# An antibody Fv against a Marinilactibacillus DUF3006 protein

The target was a DUF3006 domain-containing protein from Marinilactibacillus, or possibly one domain of it. Its binding site lay mostly on β-strands and adjoining loops, with hydrophobic side chains among polar and charged ones. The binder was an antibody Fv, numbered here sequentially along each chain. All structures and effects on binding are a model's plausible estimates, not measurements.

Target sequence: MKVVFESLENNLAKLVPDSKSDEIIVRKEMLPKGCKIGDVLEIEQSDKDAEVSVKILRSETKKRFQANKEKRQRLLKRKH

Starting design: VH: QVQLQQSDAELVKPGASVKISCKASGYNTIYMDFHWVKQKPEQGLEWIGYIYLYNGNTKYNEKFKGKATLTADKSSSTAYMQLNSLTSEDSAVYFCKMDSIQYWGQGTTLTVSS VL: DIVMTQSQKFMSTSLGNRVSVTCKASQNVGDELAWFQQKPGQSPKTLIYSATNRFSGVPDRFTGSGSGTDFTLTINNVQSEDLAEYFCQQSYSLPLTFGGGTKLEIK

Predicted structure:
């Protein structure tokens, strides 16, 4: 499941799913090292161990940043 | 913000069992530990144990093994504590809390009448 | 089990004063120490986590200090709403254990 790391308060991280699902809270320690607010994360569930892991999606984070930059540039070009 | 809503106060006879609930709302708390704490007016606070909502894994204070049983329903974000073979020593306020340091429920008063 | 000792069971003070509530652990708990406030008839409320960090919404007149075995909750400029019992709790090892509490009265 893909989520965005939205905020950190009282050692709790708020994660926003791409779907209409409820916002998820997790302990900061559950997040991978080097994780920053704004990062896109993947929550993976292991059926074998019934464990949960969270990984940073570096390519997805860069992809979203670049798409927003390009959209702003296109809007600026449309002004006459 | 997370809110923890516990079930209503209970008045029971010795030897009975009760099941206290703790429902989380506001956020999806499936990946959080839910803790249970006993408070008697003049004996302070005692940690009973916790349950990890996602997979149902539990840890108990040895003092409460056999007395308390922790279960959860992750689809409803609800933790449960069952107390068995009740005696007057079990009369107390019982709290759930999210994580070891976070939000507390409002408490559930259990009275075991002798 | 780690024993948490609050040697002061009762404290009395006047509005505007500074008070310090102490807590001692029977062994080193690092900074894994929280402070809770419980007003009469209410559930506990988190004031401080990780020994020194204020929980969101807690006034800055509440400060936590210490590490290892000796911890202090300081309340500056005591207000009438600070009438409560204060507990420390360690989260370094299971079972989690609480101090016996300190009841603050305001003259």
């Amino acid at each position: 499941m893909k989520v965005v790391f939205e905020s950190l308060e009282n050692n709790l991280a708020k994660l926003v799913p791409d779907s209409k699902s409820d916002e998820i809270i997790v302990r900061k320690e559950m997040l991978p090292k080097g994780c920053k607010i704004g990062d896109v994360l993947e929550i993976e569930q292991s059926d074998k161990d019934a464990e949960v892991s969270v990984k940073i999606l570096r390519s997805e984070t860069k992809k979203r940043f670049q798409a927003n930059k390009e959209k702003r540039q296109r809007l600026l070009k449309r002004k006459h | 913000q997370v809110q923890l809503q516990q079930s209503d106060a209970e008045l029971v006879k010795p030897g009975a069992s009760v099941k206290i609930s703790c429902k989380a709302s506001g956020y999806n708390t499936i990946y959080m530990d839910f803790h249970w704490v006993k408070q008697k007016p003049e004996q302070g606070l005692e940690w009973i144990g916790y349950i990890y909502l996602y997979n149902g894994n539990t840890k108990y204070n040895e003092k409460f093994k056999g007395k308390a049983t922790l279960t959860a329903d992750k689809s409803s974000s609800t933790a449960y504590m069952q107390l068995n073979s009740l005696t007057s020593e079990d009369s107390a306020v019982y709290f759930c809390k999210m994580d070891s340091i976070q939000y507390w429920g409002q408490g559930t008063t259990l009275t075991v009448s002798s | 089990d780690i024993v948490m000792t609050q040697s002061q069971k009762f404290m009395s003070t006047s509005l505007g004063n500074r008070v310090s509530v102490t807590c001692k652990a029977s062994q080193n708990v690092g900074d894994e120490l929280a402070w809770f406030q419980q007003k009469p008839g209410q559930s506990p409320k988190t004031l401080i986590y990780s020994a020194t960090n204020r929980f969101s919404g807690v006034p800055d007149r509440f400060t936590g200090s210490g590490s290892g075995t000796d911890f202090t909750l300081t309340i500056n400029n005591v207000q009438s709403e600070d009438l409560a019992e204060y507990f420390c709790q360690q989260s370094y090892s299971l079972p989690l254990t609480f101090g016996g509490g300190t009841k603050l009265e305001i003259k």

Initially, heavy-chain CDR-H1 lay along target residues E23 to R27, CDR-H2 met Q45 and V52, and CDR-H3 reached L12 and R27. The light chain met the target at E9 and N10. Each step altered the best design so far, called the incumbent.

## 1. Heavy-chain Y54→F and G56→S

Both changes fell in CDR-H2, where Y54 packed against target Q45 and V52 and G56 had no steady contact.

The variant outperformed the starting design in silico and became the incumbent. F54 kept both neighbours and added target E51, while S56 stayed clear. The tyrosine hydroxyl thus seemed dispensable, though the gain could have come from either change.

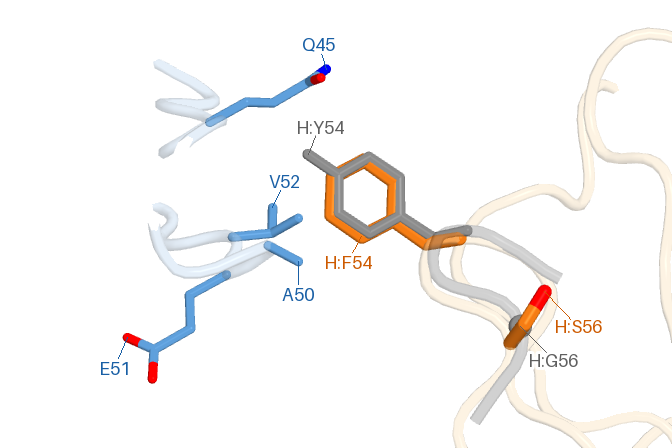
Heavy-chain Y54→F and G56→S near target Q45, A50, E51 and V52, with old side chains gray, new ones orange and target residues blue. Only one of the repeated predictions is pictured each time, with dashes for its possible hydrogen bonds; the text goes by what most predictions agree on, which may be fewer bonds.

## 2. Heavy-chain Y31→M

Y31, in CDR-H1, rested against a hydrophobic cluster of target I24, V26, M30, I43 and V52 and hydrogen-bonded to Q45.

Methionine was predicted to bind far more weakly and was discarded. No reliable pose emerged. Although hydrophobic, its flexible side chain probably could not replace a broad, rigid ring tipped with a hydroxyl.

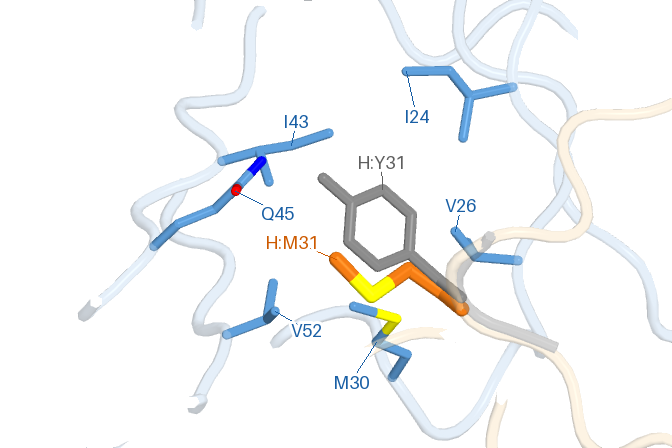
Heavy-chain Y31→M, overlaid on the earlier pose, among target I24, V26, M30, I43, Q45 and V52.

## 3. Heavy-chain N28→K and S100→L

N28 formed backbone-to-backbone hydrogen bonds with target E23 and I25 and packed against I24. S100, in CDR-H3, only grazed target R27.

The pair underperformed badly in silico and was dropped. The model could not place the Fv with confidence. Lysine may have disturbed the backbone pairing, or leucine may have crowded R27.

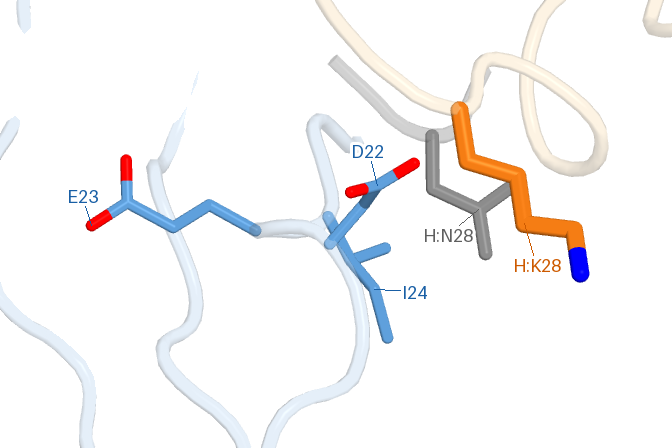
Heavy-chain N28→K, overlaid on the earlier pose, beside target D22, E23 and I24.

## 4. Heavy-chain Y31→L, M32→E and S100→Y; light-chain S56→R

In the heavy chain, Y31 occupied the hydrophobic cluster, M32 lay against target L12, I25, V26 and R27, and S100 brushed R27. Light-chain S56 hydrogen-bonded to target E9 and N10.

Predicted binding was much weaker, so the incumbent stayed. The variant had no dependable pose. Losing the Y31 ring and putting a carboxylate on M32's largely nonpolar patch were both plausible causes, but neither was isolated.

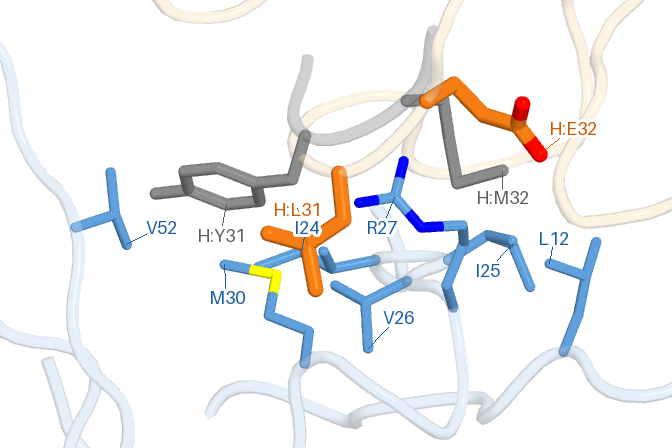
Heavy-chain Y31→L and M32→E, overlaid on the earlier pose, near target L12, I24 to R27, M30 and V52.

## 5. Heavy-chain Y27→P, N28→D, Y31→D and M98→E

Y27 packed against target K14, E23 and I25, N28 paired with the target backbone, and Y31 sat in the cluster. M98 was by now only skimming target L12.

This set fell far below the incumbent in silico and was rejected. Its placement was uncertain. It removed aromatic surface and brought acids toward hydrophobic residues and the acidic target D22 and E23, any of which might have been costly.

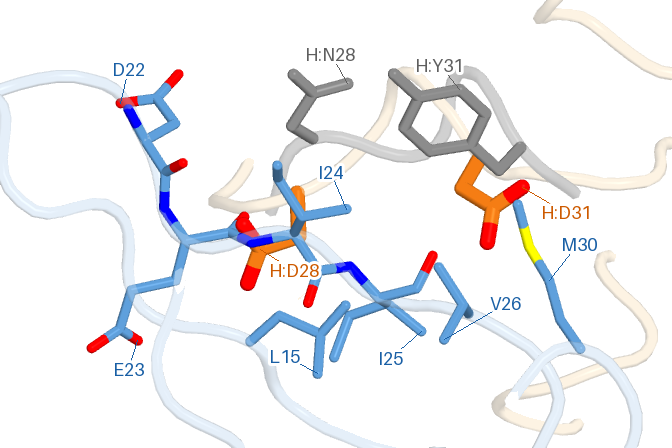
Heavy-chain Y31→D and N28→D, overlaid on the earlier pose, near target L15, D22 to V26 and M30.

## 6. Heavy-chain Y31→F; light-chain F55→H

The heavy-chain change removed only the hydroxyl of Y31, whose hydrogen-bond partner was target Q45. Light-chain F55, in CDR-L2, rested on target N10.

The variant was predicted to bind much more weakly and went no further. No trustworthy pose was found. The bond to Q45 may have mattered even with the ring intact, but the more polar histidine beside N10 could equally have been responsible.

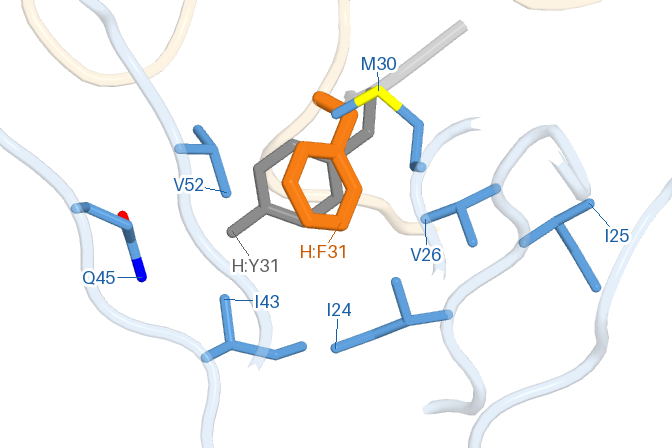
Heavy-chain Y31→F with target I24, I25, V26, M30, I43, Q45 and V52.

## 7. Heavy-chain S100→F; light-chain Y49→S, F55→Y and S56→R

Heavy-chain S100 lay at the edge of target R27. Light-chain Y49 and F55 packed against target N10, and S56 hydrogen-bonded to E9 and N10.

Together the changes underperformed by a wide margin in silico and were set aside. The model settled on no convincing complex. The light chain's fit around N10 may have been lost, although bulk at heavy-chain position 100 was also a suspect, as in steps 3 and 4.

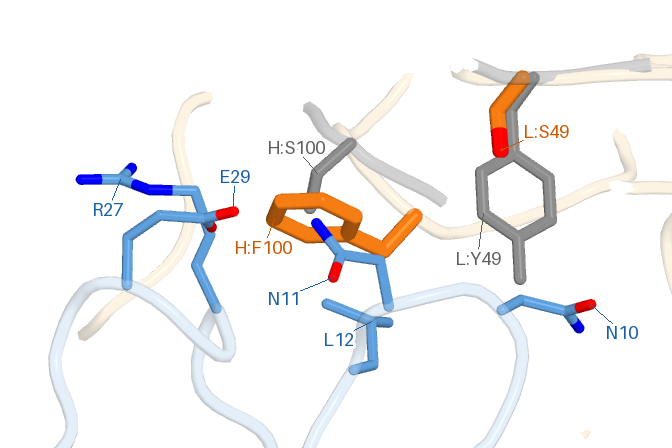
Heavy-chain S100→F and light-chain Y49→S, overlaid on the earlier pose, near target N10, N11, L12, R27 and E29.

## 8. Heavy-chain Q102→L

In the starting design, this CDR-H3 glutamine had touched target L12 and hydrogen-bonded to the N10 backbone. In the incumbent it had no steady contact.

With leucine, the Fv was predicted to bind more tightly, and it became the new incumbent. L102 packed against target L12, and heavy-chain Y103 regained its own contact with that residue. A nonpolar partner probably buried L12 better than a loosely engaged amide had.

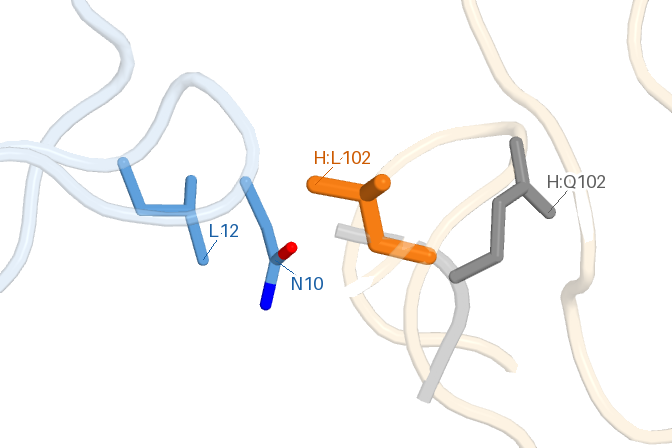
Heavy-chain Q102→L beside target N10 and L12.

## 9. Heavy-chain D99→H; light-chain S56→N

Heavy-chain D99 formed a salt bridge with target R27. Light-chain S56 packed against target E9 and hydrogen-bonded to E9 and N10.

The variant ran about level in silico, and the incumbent was retained. H99 packed against R27 and hydrogen-bonded to it, while N56 kept only a backbone hydrogen bond to N10. Neither the salt bridge nor the serine's side-chain bonds appeared essential, though opposing effects could have cancelled.

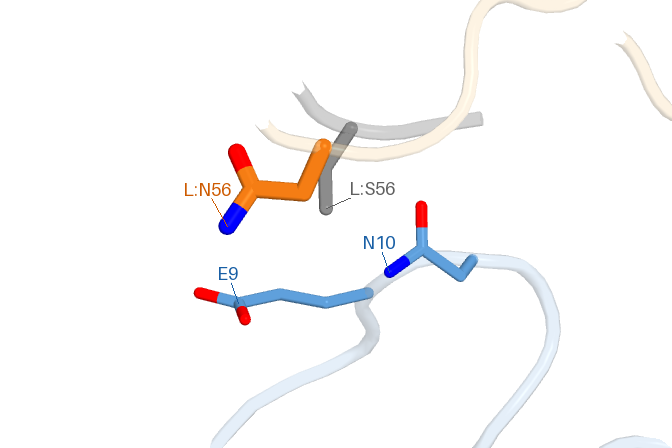
Light-chain S56→N beside target E9 and N10.

## 10. Light-chain D31→N and N53→S

Neither D31, in CDR-L1, nor N53, in CDR-L2, had a steady contact with the target.

Predicted binding was essentially unchanged, and the pair was not adopted. The new residues also stayed off the interface, which probably explained the indifference.

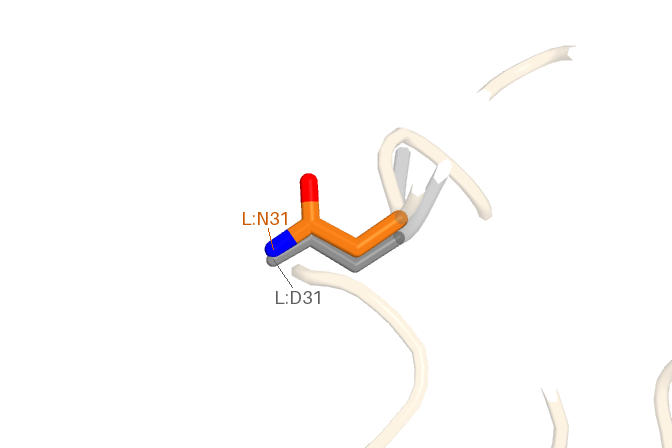
Light-chain D31→N, with no target residue close enough to be drawn.

## 11. Heavy-chain Y27→D; light-chain F55→L

Both changes replaced aromatic rings: heavy-chain Y27 against target K14, E23 and I25, and light-chain F55 against target N10.

The incumbent remained, as this variant was predicted to bind far more weakly. Its pose was unreliable. Aspartate might have paired with K14, but it offered I25 little surface and risked repelling E23. The loss of the light-chain ring could also have contributed.

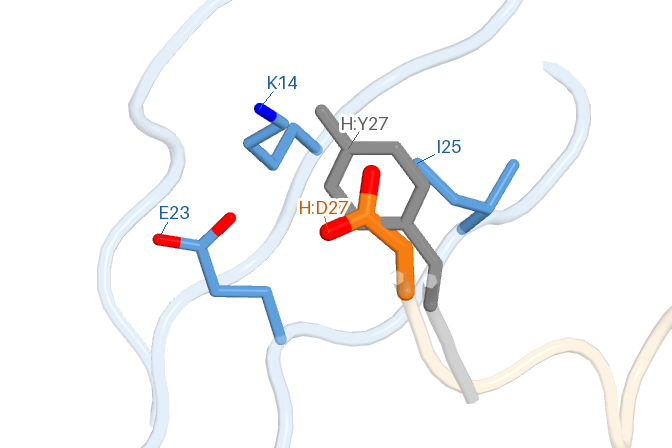
Heavy-chain Y27→D beside target K14, E23 and I25.

## 12. Heavy-chain D33→Y, N55→S and I101→V; light-chain D31→N

Of these residues, only heavy-chain N55 steadily engaged the target, through a hydrogen bond to the A50 backbone.

The combination outperformed the incumbent in silico and replaced it. S55 merely brushed A50, and the other new residues made no steady contact, but heavy-chain framework residue K74 gained a salt bridge with target D47. A subtle shift in the loops or the pose may have allowed this. No single change could be credited, and light-chain D31→N had been part of a neutral pair in step 10.

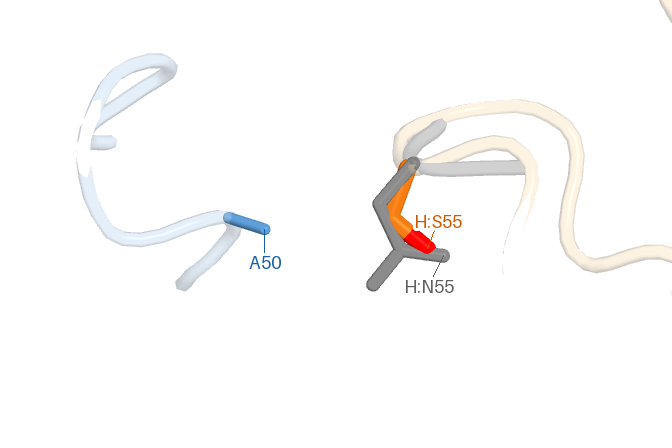
Heavy-chain N55→S beside target A50.

## 13. Heavy-chain Y31→E

Y31 still lay against target I24, V26, M30, I43 and V52, with its hydrogen bond to Q45.

Glutamate underperformed heavily in silico and was not kept. No credible pose was obtained. Like methionine, it lacked the ring, and its charge would probably have been costly to bury among these hydrophobic residues.

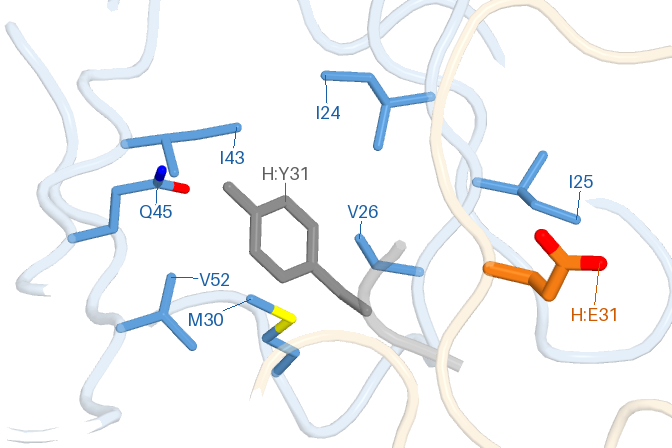
Heavy-chain Y31→E, overlaid on the earlier pose, among target I24, I25, V26, M30, I43, Q45 and V52.

## 14. Light-chain V29→I

This change added a methylene group to a CDR-L1 residue with no steady target contact.

The two designs performed much alike in silico, so valine stayed. I29 made no steady contact either, and such a conservative substitution presumably left the interface undisturbed.

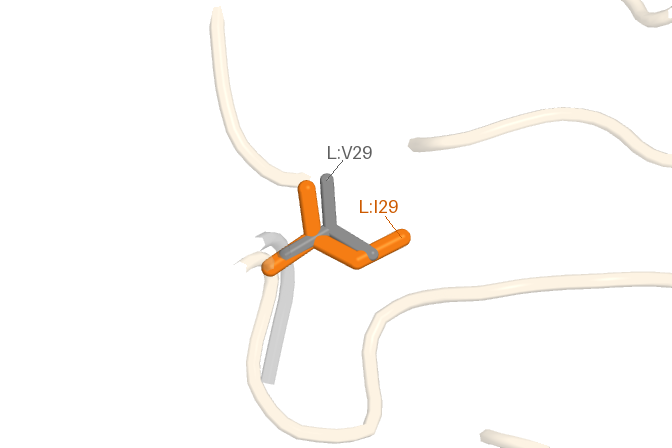
Light-chain V29→I, with no target residue near enough to show.

## 15. Heavy-chain Y52→R

Heavy-chain Y52, in CDR-H2, made only glancing contact with target V52.

Arginine made no clear difference to predicted binding and was not carried forward. It brushed target M30 and V52 without packing firmly. The position was probably peripheral enough to leave the charge exposed to solvent.

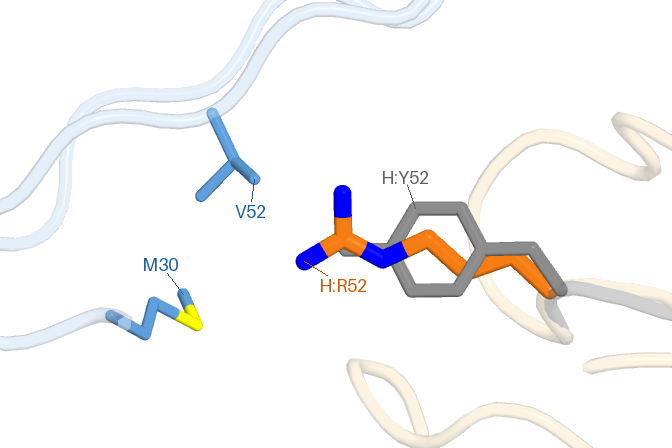
Heavy-chain Y52→R near target M30 and V52.

## 16. Heavy-chain N28→L

N28 packed against target I24 while its backbone hydrogen-bonded to that of E23 and I25.

The leucine variant was predicted to bind far more weakly and was rejected. Yet L28 kept the same hydrogen bonds and packing, so the contacts did not explain the loss. Asparagine may have favored the loop's local conformation, which would also fit the results with lysine and aspartate, although those came with other changes.

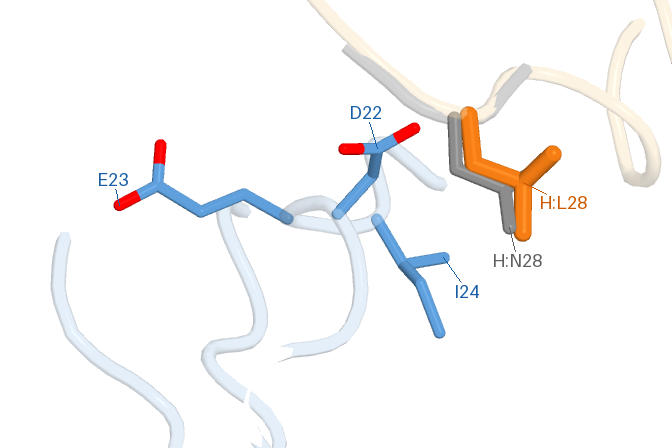
Heavy-chain N28→L beside target D22, E23 and I24.

## The final design

The best design came from step 12. It carried heavy-chain D33→Y, Y54→F, N55→S, G56→S, I101→V and Q102→L, with light-chain D31→N. It far outperformed the starting design in silico, and its interface was confidently predicted.

Final design: VH: QVQLQQSDAELVKPGASVKISCKASGYNTIYMYFHWVKQKPEQGLEWIGYIYLFSSNTKYNEKFKGKATLTADKSSSTAYMQLNSLTSEDSAVYFCKMDSVLYWGQGTTLTVSS VL: DIVMTQSQKFMSTSLGNRVSVTCKASQNVGNELAWFQQKPGQSPKTLIYSATNRFSGVPDRFTGSGSGTDFTLTINNVQSEDLAEYFCQQSYSLPLTFGGGTKLEIK

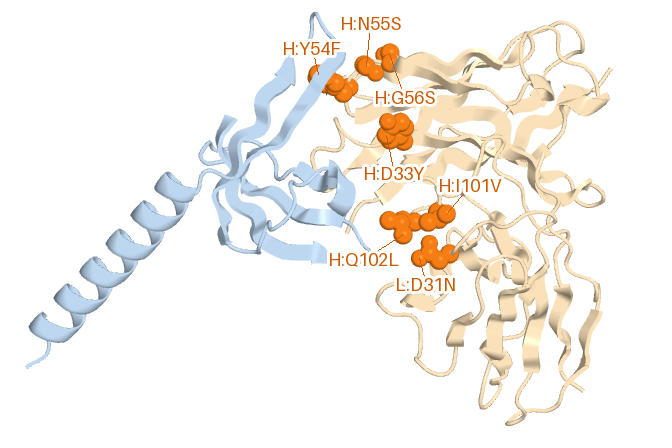
The whole final complex, with the target pale blue, the binder pale orange and side chains that differ from the start as orange spheres.

## What the target wanted from a binder

The predictions favored an intact heavy-chain CDR-H1. Tyrosine at position 31 covered the target's hydrophobic cluster and reached Q45, and asparagine at 28 lay where the backbones paired. Single replacements at either position sharply weakened predicted binding. Heavy-chain Y27, T29 and M32 completed the packing around target I25, with less direct evidence for their importance.

Elsewhere in the heavy chain, the predictions favored leucine at 102 against target L12, the only gain traced to a single change. The best design also had F54 beside target Q45, A50 and E51, K74 paired with D47, and D99 paired with R27, where histidine appeared tolerable. In the light chain, it kept aromatic Y49 and F55 on target N10, with the small, polar S56 beside E9.

The predictions argued against acids in the hydrophobic cluster and against losing the heavy-chain Y31 ring. Bulky residues at heavy-chain 100, replacements of light-chain F55 and arginine at light-chain 56 occurred only in much poorer variants, but always with other changes, so they warranted caution without being individually implicated.